# Reshaping a nanobody against an archaeal sulfur carrier protein

The surface covered by this nanobody ran from a charged helix, across strands bearing hydrophobic side chains, to the target's C-terminal tail. The target was the molybdopterin synthase sulfur carrier subunit of a Thermoprotei archaeon.

Target sequence: MKVKVLLASVFREAAGRKELEEEVPEGFKLADLLHELASRFQGAFNKVLTPSGEVNEDVLLFLNGMSLKKADLELKEGDLIMITSEVVGSR

Starting nanobody: QVQLQESGGGLVQPGGSLRLSCAASGDIAKFDLGGWYRQSPGKQRELVATITVEGNAFHVYSVKGRFTISRENAKNAWYLQMNSLKPEDTGVYYCHAEDGDDQESWGQGTQVTVSS

Computed backbone of the complex, before any changes:
């Protein structure tokens, strides 16, 4: 299934582009995708989730326009994800 | 260079409404994200809402259902409709633009005060 990831702030710099189109297995969770992106791009992506799996307080993670504090949600076809920094100066 | 100019701030009672406007001018073709940040005294400037040129809007949880960002590409403008205002919404609101080349522009800020 396909999902789209919009990037802003330091995440654009880390990935070198403003958006990603990702093909993921059915049942894949948002946390699984975030771990894969961290492995691929590193940098700011390594700081999206805390070691406990919560969204880091300096990061804003959106799924279909709604901000999330946890990423243990199952992804669905056509999901729109956005990752950005909550505060200025995280660049 | 891009210049951003905010308007629409002011003093309002709790439960009231304000509409902020951001007018962009200059070399804006590369800026694909428009947004609003706010800053309370002693805190960092924080995102409130952002919107793409395609019209995809994102709002932080604390303002969901109360604030709505919108964009008018023909006027190079975006707006923040703020309803059901609370004292914790008090702060300086900055309009923001970002492009894909890690460049950004800020407005000068407009004060929003929610107090009885």
């Amino acid at each position: 299934m396909k999902v789209k990831v919009l990037l802003a702030s330091v995440f654009r710099e880390a990935a070198g582009r403003k958006e990603l189109e990702e093909e993921v297995p059915e049942g894949f969770k948002l946390a699984d995708l975030l771990h894969e992106l961290a492995s691929r791009f590193q940098g700011a992506f390594n700081k999206v989730l805390t070691p406990s799996g919560e969204v880091n307080e300096d990061v804003l993670l959106f799924l279909n326009g709604m901000s999330l504090k946890k990423a243990d949600l199952e992804l669905k076809e056509g999901d729109l994800i956005m990752i950005t920094s909550e505060v200025v100066g995280s660049r | 260079q891009v210049q951003l100019q905010e308007s629409g701030g002011g003093l309002v009672q709790p439960g009231g409404s304000l509409r902020l406007s951001c007018a962009a001018s200059g070399d804006i073709a590369k800026f694909d994200l428009g947004g609003w940040y706010r800053q309370s005294p002693g805190k960092q400037r924080e995102l409130v809402a952002t919107i793409t040129v395609e019209g995809n809007a994102f709002h932080v949880y604390s303002v969901k259902g109360r604030f709505t960002i919108s964009r008018e590409n023909a006027k190079n403008a975006w707006y923040l409709q703020m309803n059901s205002l609370k004292p914790e919404d008090t702060g300086v609101y900055y309009c923001h633009a970002e492009d894909g080349d890690d460049q950004e522009s800020w407005g000068q800020g407009t004060q929003v005060t929610v107090s009885s």

None of these binders was made or assayed, so every structure and outcome is a prediction. Residues are numbered sequentially along each chain, not by an antibody scheme. Each round mutated the best design so far, called the working design, and was compared with it.

## The CDR3 loop and the target's helix

Round 1 put proline in place of the binder's Asp102, and the calculation strongly favored it. The aspartate had sat near the target's Glu13, like charge against like, whereas proline packed against target Arg12 and Glu13. Relief of that repulsion probably helped, outweighing a lost salt bridge between binder Asp32 and target Lys18. This became the working design.

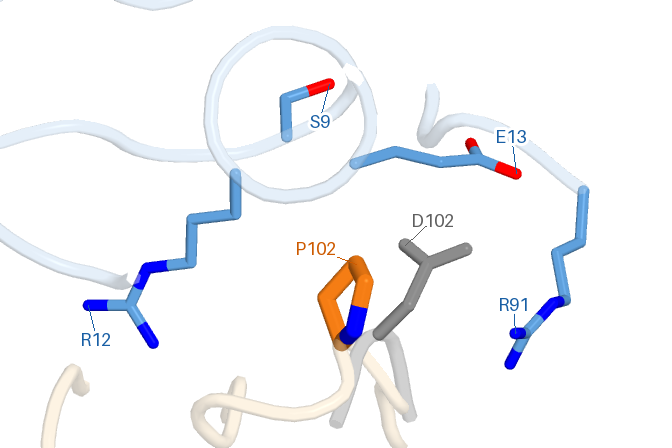
Proline (orange) in place of Asp102 (gray), with target Ser9, Arg12, Glu13 and Arg91 in blue. Here and below, any dashes link polar atoms that lie close in one sampled model; a bond that most other predictions lack is treated as absent in the text.

Round 2 combined valine in place of Leu33, leucine in place of Phe58 and isoleucine in place of Pro102. It was heavily disfavored, and no reliable complex emerged. Binder Leu33 had rested on target Ala8, Arg12 and Met82, while Phe58 had covered a patch formed by target Leu6, Phe62, Gly65, Leu80 and Met82. Shrinking both may have left too little hydrophobic contact.

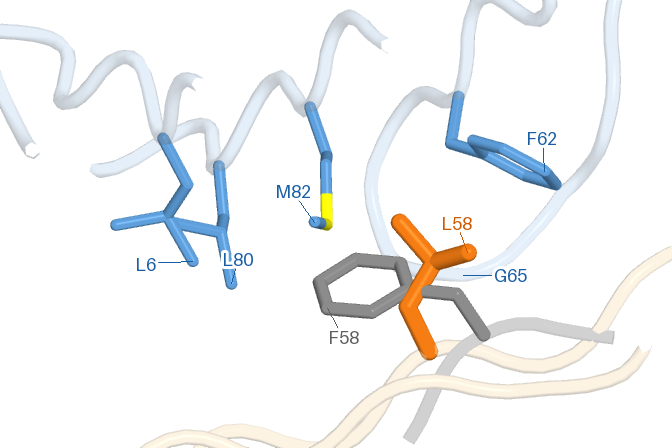
Leucine in place of Phe58, by target Leu6, Phe62, Gly65, Leu80 and Met82.

Valine in place of Pro102, alone in round 3, was disfavored. It packed on target Arg12 and Glu13 as proline had, and binder Tyr61 gained a backbone hydrogen bond to target Ser67, so the contacts did not explain the decline.

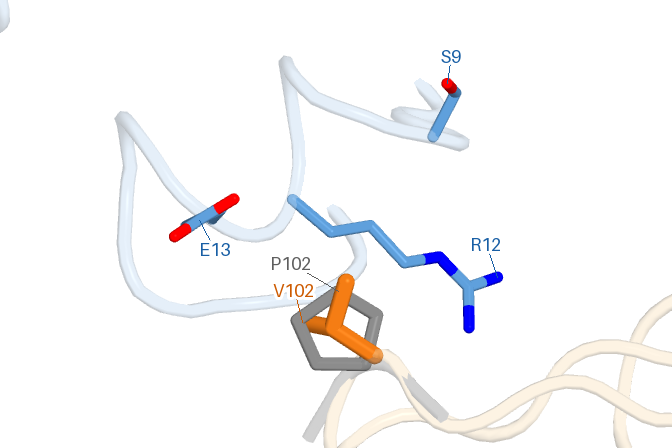
Valine in place of Pro102, beside target Ser9, Arg12 and Glu13.

The calculation was indifferent to round 4, histidine in place of the binder's Glu104. Glutamate had only grazed Gly89 in the target's tail, and histidine packed on target Val88 without evident benefit. The working design kept its glutamate.

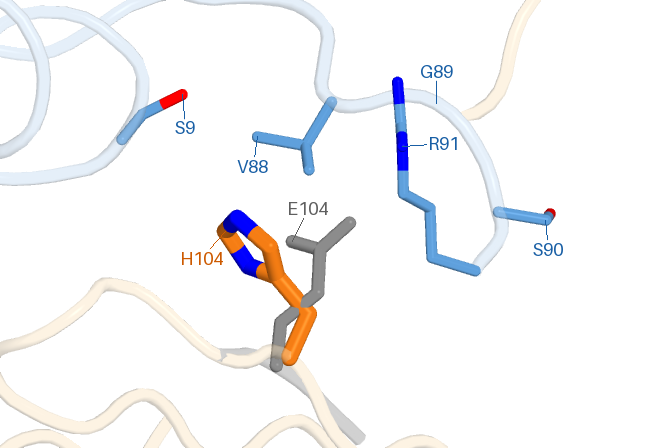
Histidine in place of Glu104, near target Val88, Gly89 and Arg91.

## The loops around the target's Arg12

Round 5 brought tyrosine in place of Asp32, asparagine in place of His59 and leucine in place of Glu98. The calculation strongly disfavored the set and could not place the binder with confidence. Binder Asp32 had formed a salt bridge with target Arg12, and Glu98 had packed on target Ala8 while hydrogen bonding to the backbone of Ser9. Losing either polar contact could have mattered, whereas His59 had touched the target only lightly.

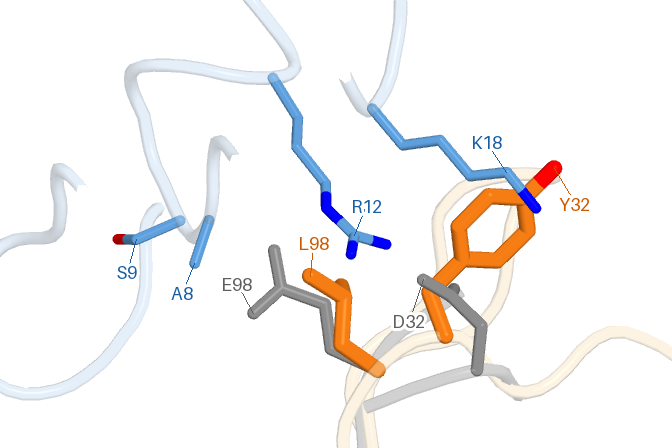
Tyrosine in place of Asp32 and leucine in place of Glu98, drawn on the working design's pose near target Ala8, Ser9, Arg12 and Lys18.

Asparagine in place of Gly100, valine in place of Pro102 and histidine in place of Glu104 made up round 6, which was favored and became the working design. Binder Asn100 hydrogen bonded to target Arg12, which glycine had scarcely reached. Val102 added target Ser9 to its packing, and His104 lay on target Val87. Elsewhere, binder Glu54 paired with target Lys18 and the framework gained hydrogen bonds to the tail, though binder Leu33 left Ala8 and Arg12.

Neither the valine nor the histidine had helped alone, which pointed to the asparagine or to the combination.

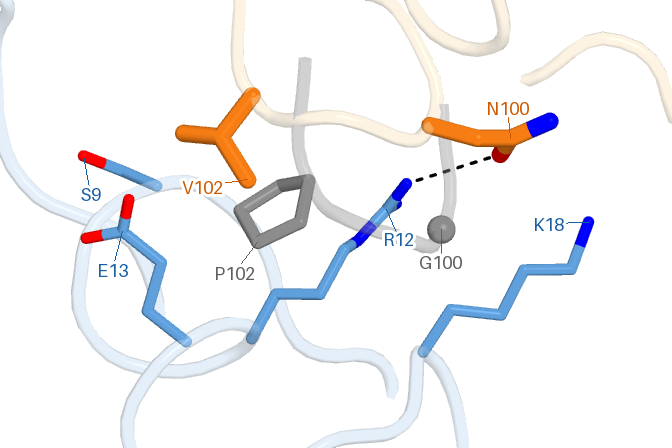
Asparagine in place of Gly100 and valine in place of Pro102, with target Ser9, Arg12, Glu13 and Lys18.

Round 7 tried aspartate in place of Leu33, threonine in place of Ala57 and glutamine in place of Asp101, and was disfavored. The binder's position 33 gave up its packing on target Met82 for a faint touch on Arg12, and Asn100 lost its hydrogen bond. Positions 57 and 101 remained marginal, so a charge beside the hydrophobic methionine was a plausible cause.

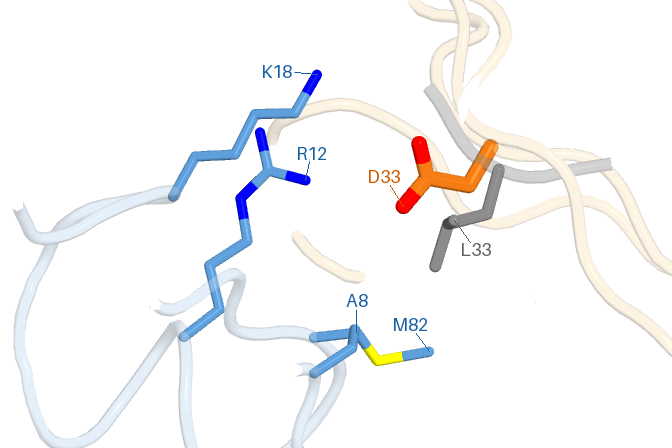
Aspartate in place of Leu33, near target Ala8, Arg12, Lys18 and Met82.

With lysine in place of Asn56, tryptophan in place of Glu98 and isoleucine in place of His104, round 8 was sharply disfavored and yielded no dependable pose. These binder positions had contacted target Leu80, Ala8 and Ser9, and Val87, respectively. Tryptophan may have been too bulky for the glutamate's site, but the effects could not be separated.

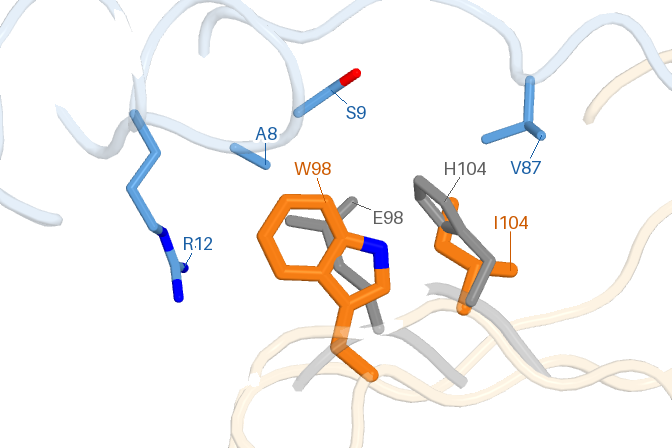
Tryptophan in place of Glu98 and isoleucine in place of His104, drawn on the working design's pose by target Ala8, Ser9, Arg12 and Val87.

## CDR1, CDR2 and the target's strands

Round 9 introduced isoleucine in place of Phe31, aspartate in place of Glu54 and arginine in place of Ala57. The calculation favored it, and all three entered the working design. The contacts offered no explanation: binder position 31 stayed off the target, position 57 still only brushed target Gly65, and the shorter Asp54 lost the salt bridge to target Lys18.

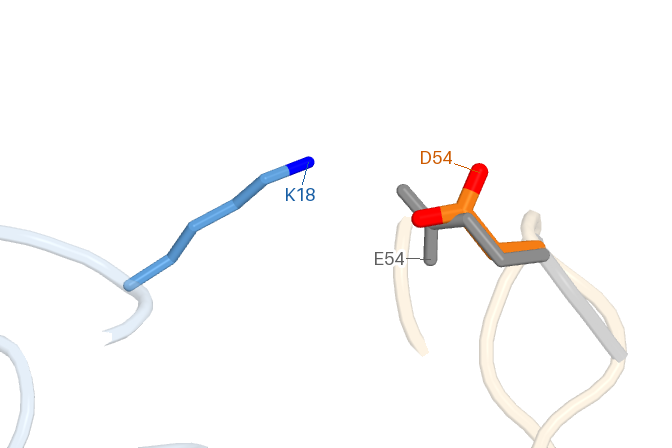
Aspartate in place of Glu54, with target Lys18.

In round 10, tryptophan in place of Asp32, leucine in place of Phe58 and valine in place of His59 were strongly disfavored. The binder's tryptophan packed on target Leu7, Ala8, Arg12 and Lys18 but could not supply the salt bridge. Leu58 no longer reached target Leu6 or Leu80. Val59 kept the backbone hydrogen bonds that histidine had by then been making to target Gly65 and Ser67, and added packing on Met66. The new packing apparently could not offset the losses.

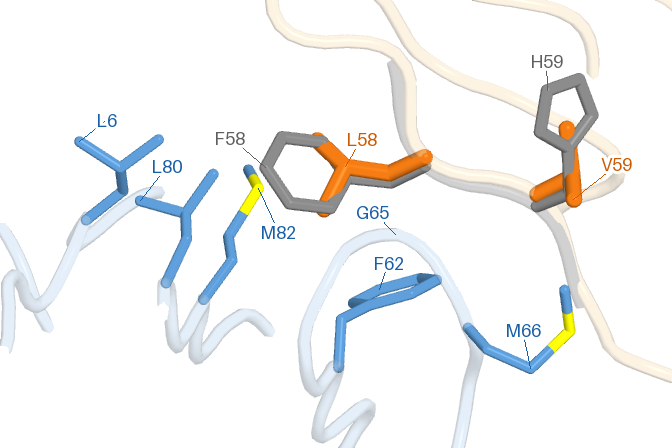
Leucine in place of Phe58 and valine in place of His59, against target Leu6, Phe62, Gly65, Met66, Leu80 and Met82.

Round 11 set arginine in place of Asp32, threonine in place of Asp54 and leucine in place of Phe58. Heavily disfavored, it produced no trustworthy complex. Binder Asp54 had had no steady contact to lose. The likelier causes were a positive charge facing target Arg12 and a smaller side chain on the hydrophobic patch.

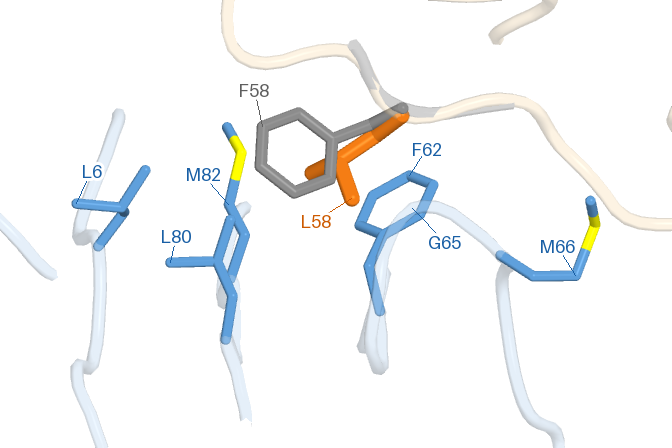
Leucine in place of Phe58, drawn on the working design's pose among target Leu6, Phe62, Leu80 and Met82.

Asparagine in place of Asp32, tyrosine in place of Arg57 and phenylalanine in place of His59 followed in round 12, and the calculation disfavored them by a wide margin. Asparagine resembles aspartate without the charge, and it merely skimmed target Arg12 and Lys18. Binder Val102 also lost its packing on Arg12. Tyr57 stayed peripheral, while Phe59 kept the backbone bonds and packed on target Met66, so suspicion fell on the missing salt bridge.

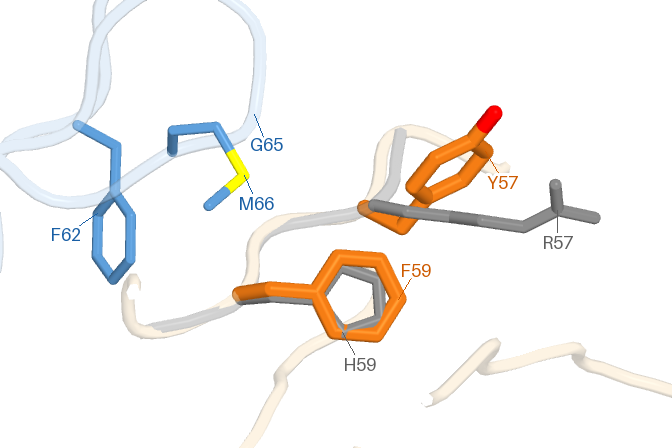
Tyrosine in place of Arg57 and phenylalanine in place of His59, near target Phe62, Gly65 and Met66.

Round 13, with glutamate in place of Asp54, phenylalanine in place of His59 and leucine in place of Gln103, was neither favored nor disfavored, and the working design stayed. Binder Glu54 and Asp32 both paired with target Lys18, Phe59 again packed on target Met66, and position 103 remained barely within reach of target Arg91. This suggested that Lys18 offered little, and that Phe59 had not been the main problem in the previous round.

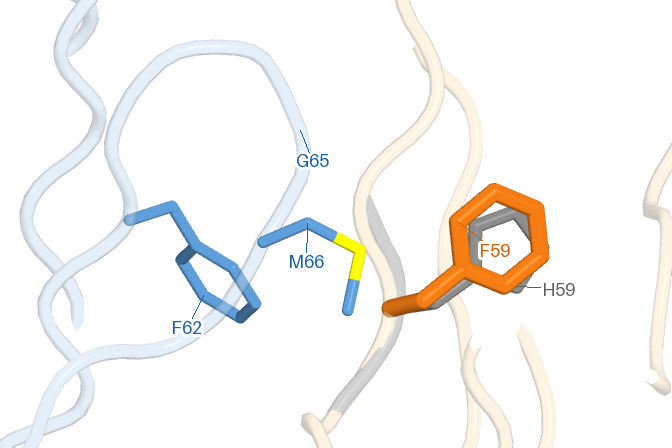
Phenylalanine in place of His59, beside target Phe62, Gly65 and Met66.

## The hydrophobic patch and its surroundings

Round 14 placed threonine in place of Arg57, glycine in place of Phe58 and proline in place of Asp99, and was strongly disfavored. Without a side chain, binder position 58 hardly met the patch. Binder Asn56 left target Leu80, Tyr61 and Glu98 lost hydrogen bonds, and position 99 lost its slight touch on target Arg12. Extra packing by binder Leu33 and Thr50 seemingly could not replace the ring.

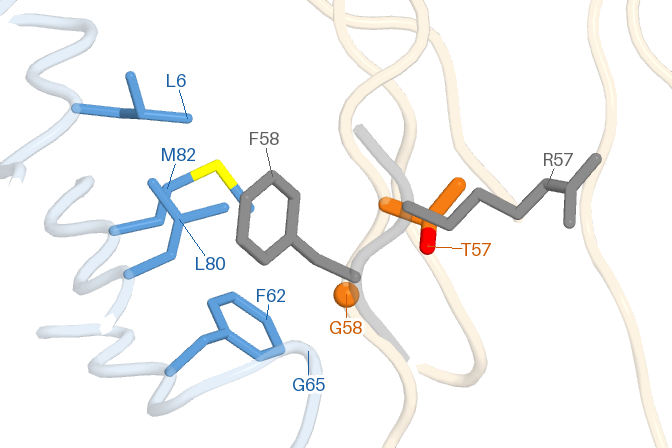
Threonine in place of Arg57 and glycine in place of Phe58, with target Leu6, Phe62, Gly65, Leu80 and Met82.

The calculation heavily disfavored round 15's lysine in place of Asp32, serine in place of Arg57 and tyrosine in place of Phe58, finding no convincing pose. Lysine reversed the charge that had paired with target Arg12, and tyrosine brought a hydroxyl to the nonpolar patch. Either may have contributed.

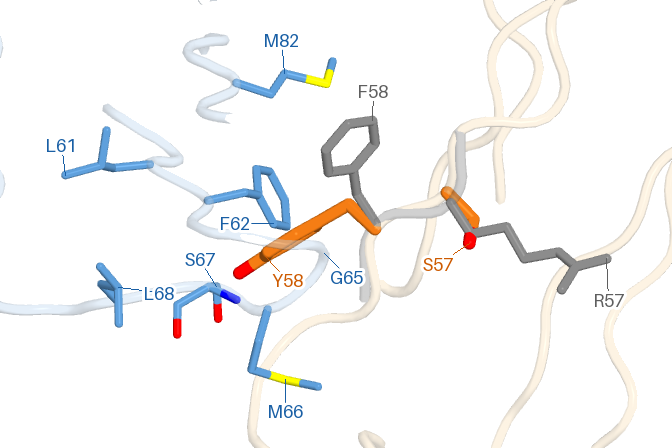
Serine in place of Arg57 and tyrosine in place of Phe58, drawn on the working design's pose near target Phe62, Gly65, Met66 and Met82.

Histidine in place of Thr50, proline in place of Asp99 and arginine in place of Val102 were strongly disfavored in round 16. Binder Arg102 formed a salt bridge with target Glu13 and packed on Ser9 and Val10, but left Arg12. His50 only grazed target Leu60 and Thr84, Pro99 made no steady contact, and binder Tyr61 came off target Met66. Proline may have distorted CDR3, though the contacts did not settle the cause.

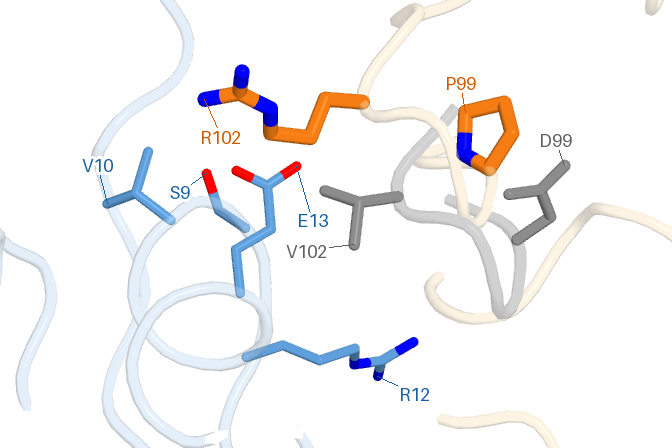
Proline in place of Asp99 and arginine in place of Val102, by target Ser9, Val10, Arg12 and Glu13.

Round 17 used tyrosine in place of Phe58, alanine in place of His59 and glutamate in place of Gln103, and was also strongly disfavored. Binder Tyr58 covered most of the patch but missed target Leu80. Ala59 preserved the backbone bonds, and position 103 had had little contact to lose, which made a poorly accommodated hydroxyl a reasonable suspect.

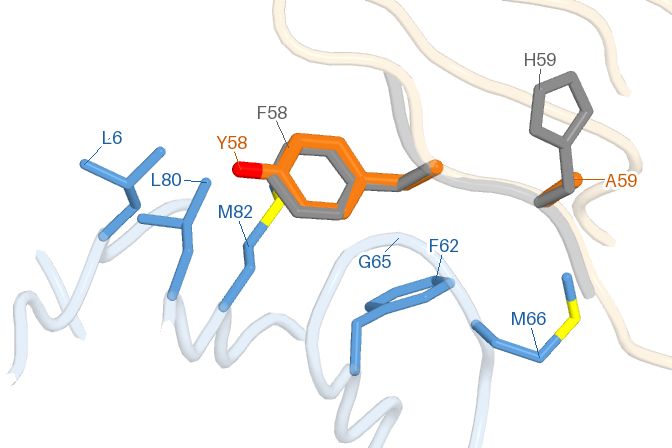
Tyrosine in place of Phe58 and alanine in place of His59, against target Leu6, Phe62, Gly65, Met66, Leu80 and Met82.

## The whole interface

The best design was that of round 9, strongly favored over the start and modelled with a confident interface. It carried the new residues Ile31, Asp54, Arg57, Asn100, Val102 and His104.

Final nanobody: QVQLQESGGGLVQPGGSLRLSCAASGDIAKIDLGGWYRQSPGKQRELVATITVDGNRFHVYSVKGRFTISRENAKNAWYLQMNSLKPEDTGVYYCHAEDNDVQHSWGQGTQVTVSS

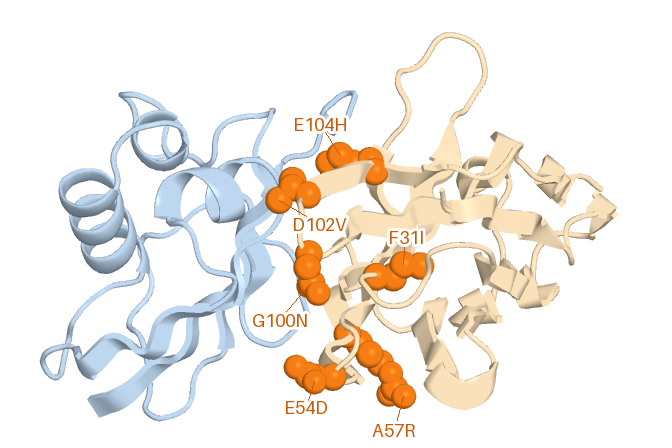
The final complex, with the target in pale blue, the binder in pale orange and the side chains that differ from the start as orange spheres.

For this target, the predictions favor a binder with phenylalanine at 58, spanning target Leu6, Phe62, Gly65, Leu80 and Met82, and aspartate at 32, facing target Arg12. They also favor keeping Leu33 on target Met82 and Glu98 against target Ala8 and Ser9. Every variant that altered one of these positions was disfavored, although each carried other mutations too.

At binder position 102, beside target Glu13, the predictions favor a compact, uncharged side chain: proline, or valine accompanied by Asn100 and His104. Position 59 bonded through its backbone and appeared more tolerant, while framework Leu47, Tyr61 and Trp106 completed the interface on target Leu60, Met66 and Val88.

The changes to avoid, by these predictions, are a negative charge at 102, a neutral or positive residue at 32, a smaller or more polar one at 58, and possibly proline at 99. Extra salt bridges to target Lys18 brought no clear gain in predicted binding.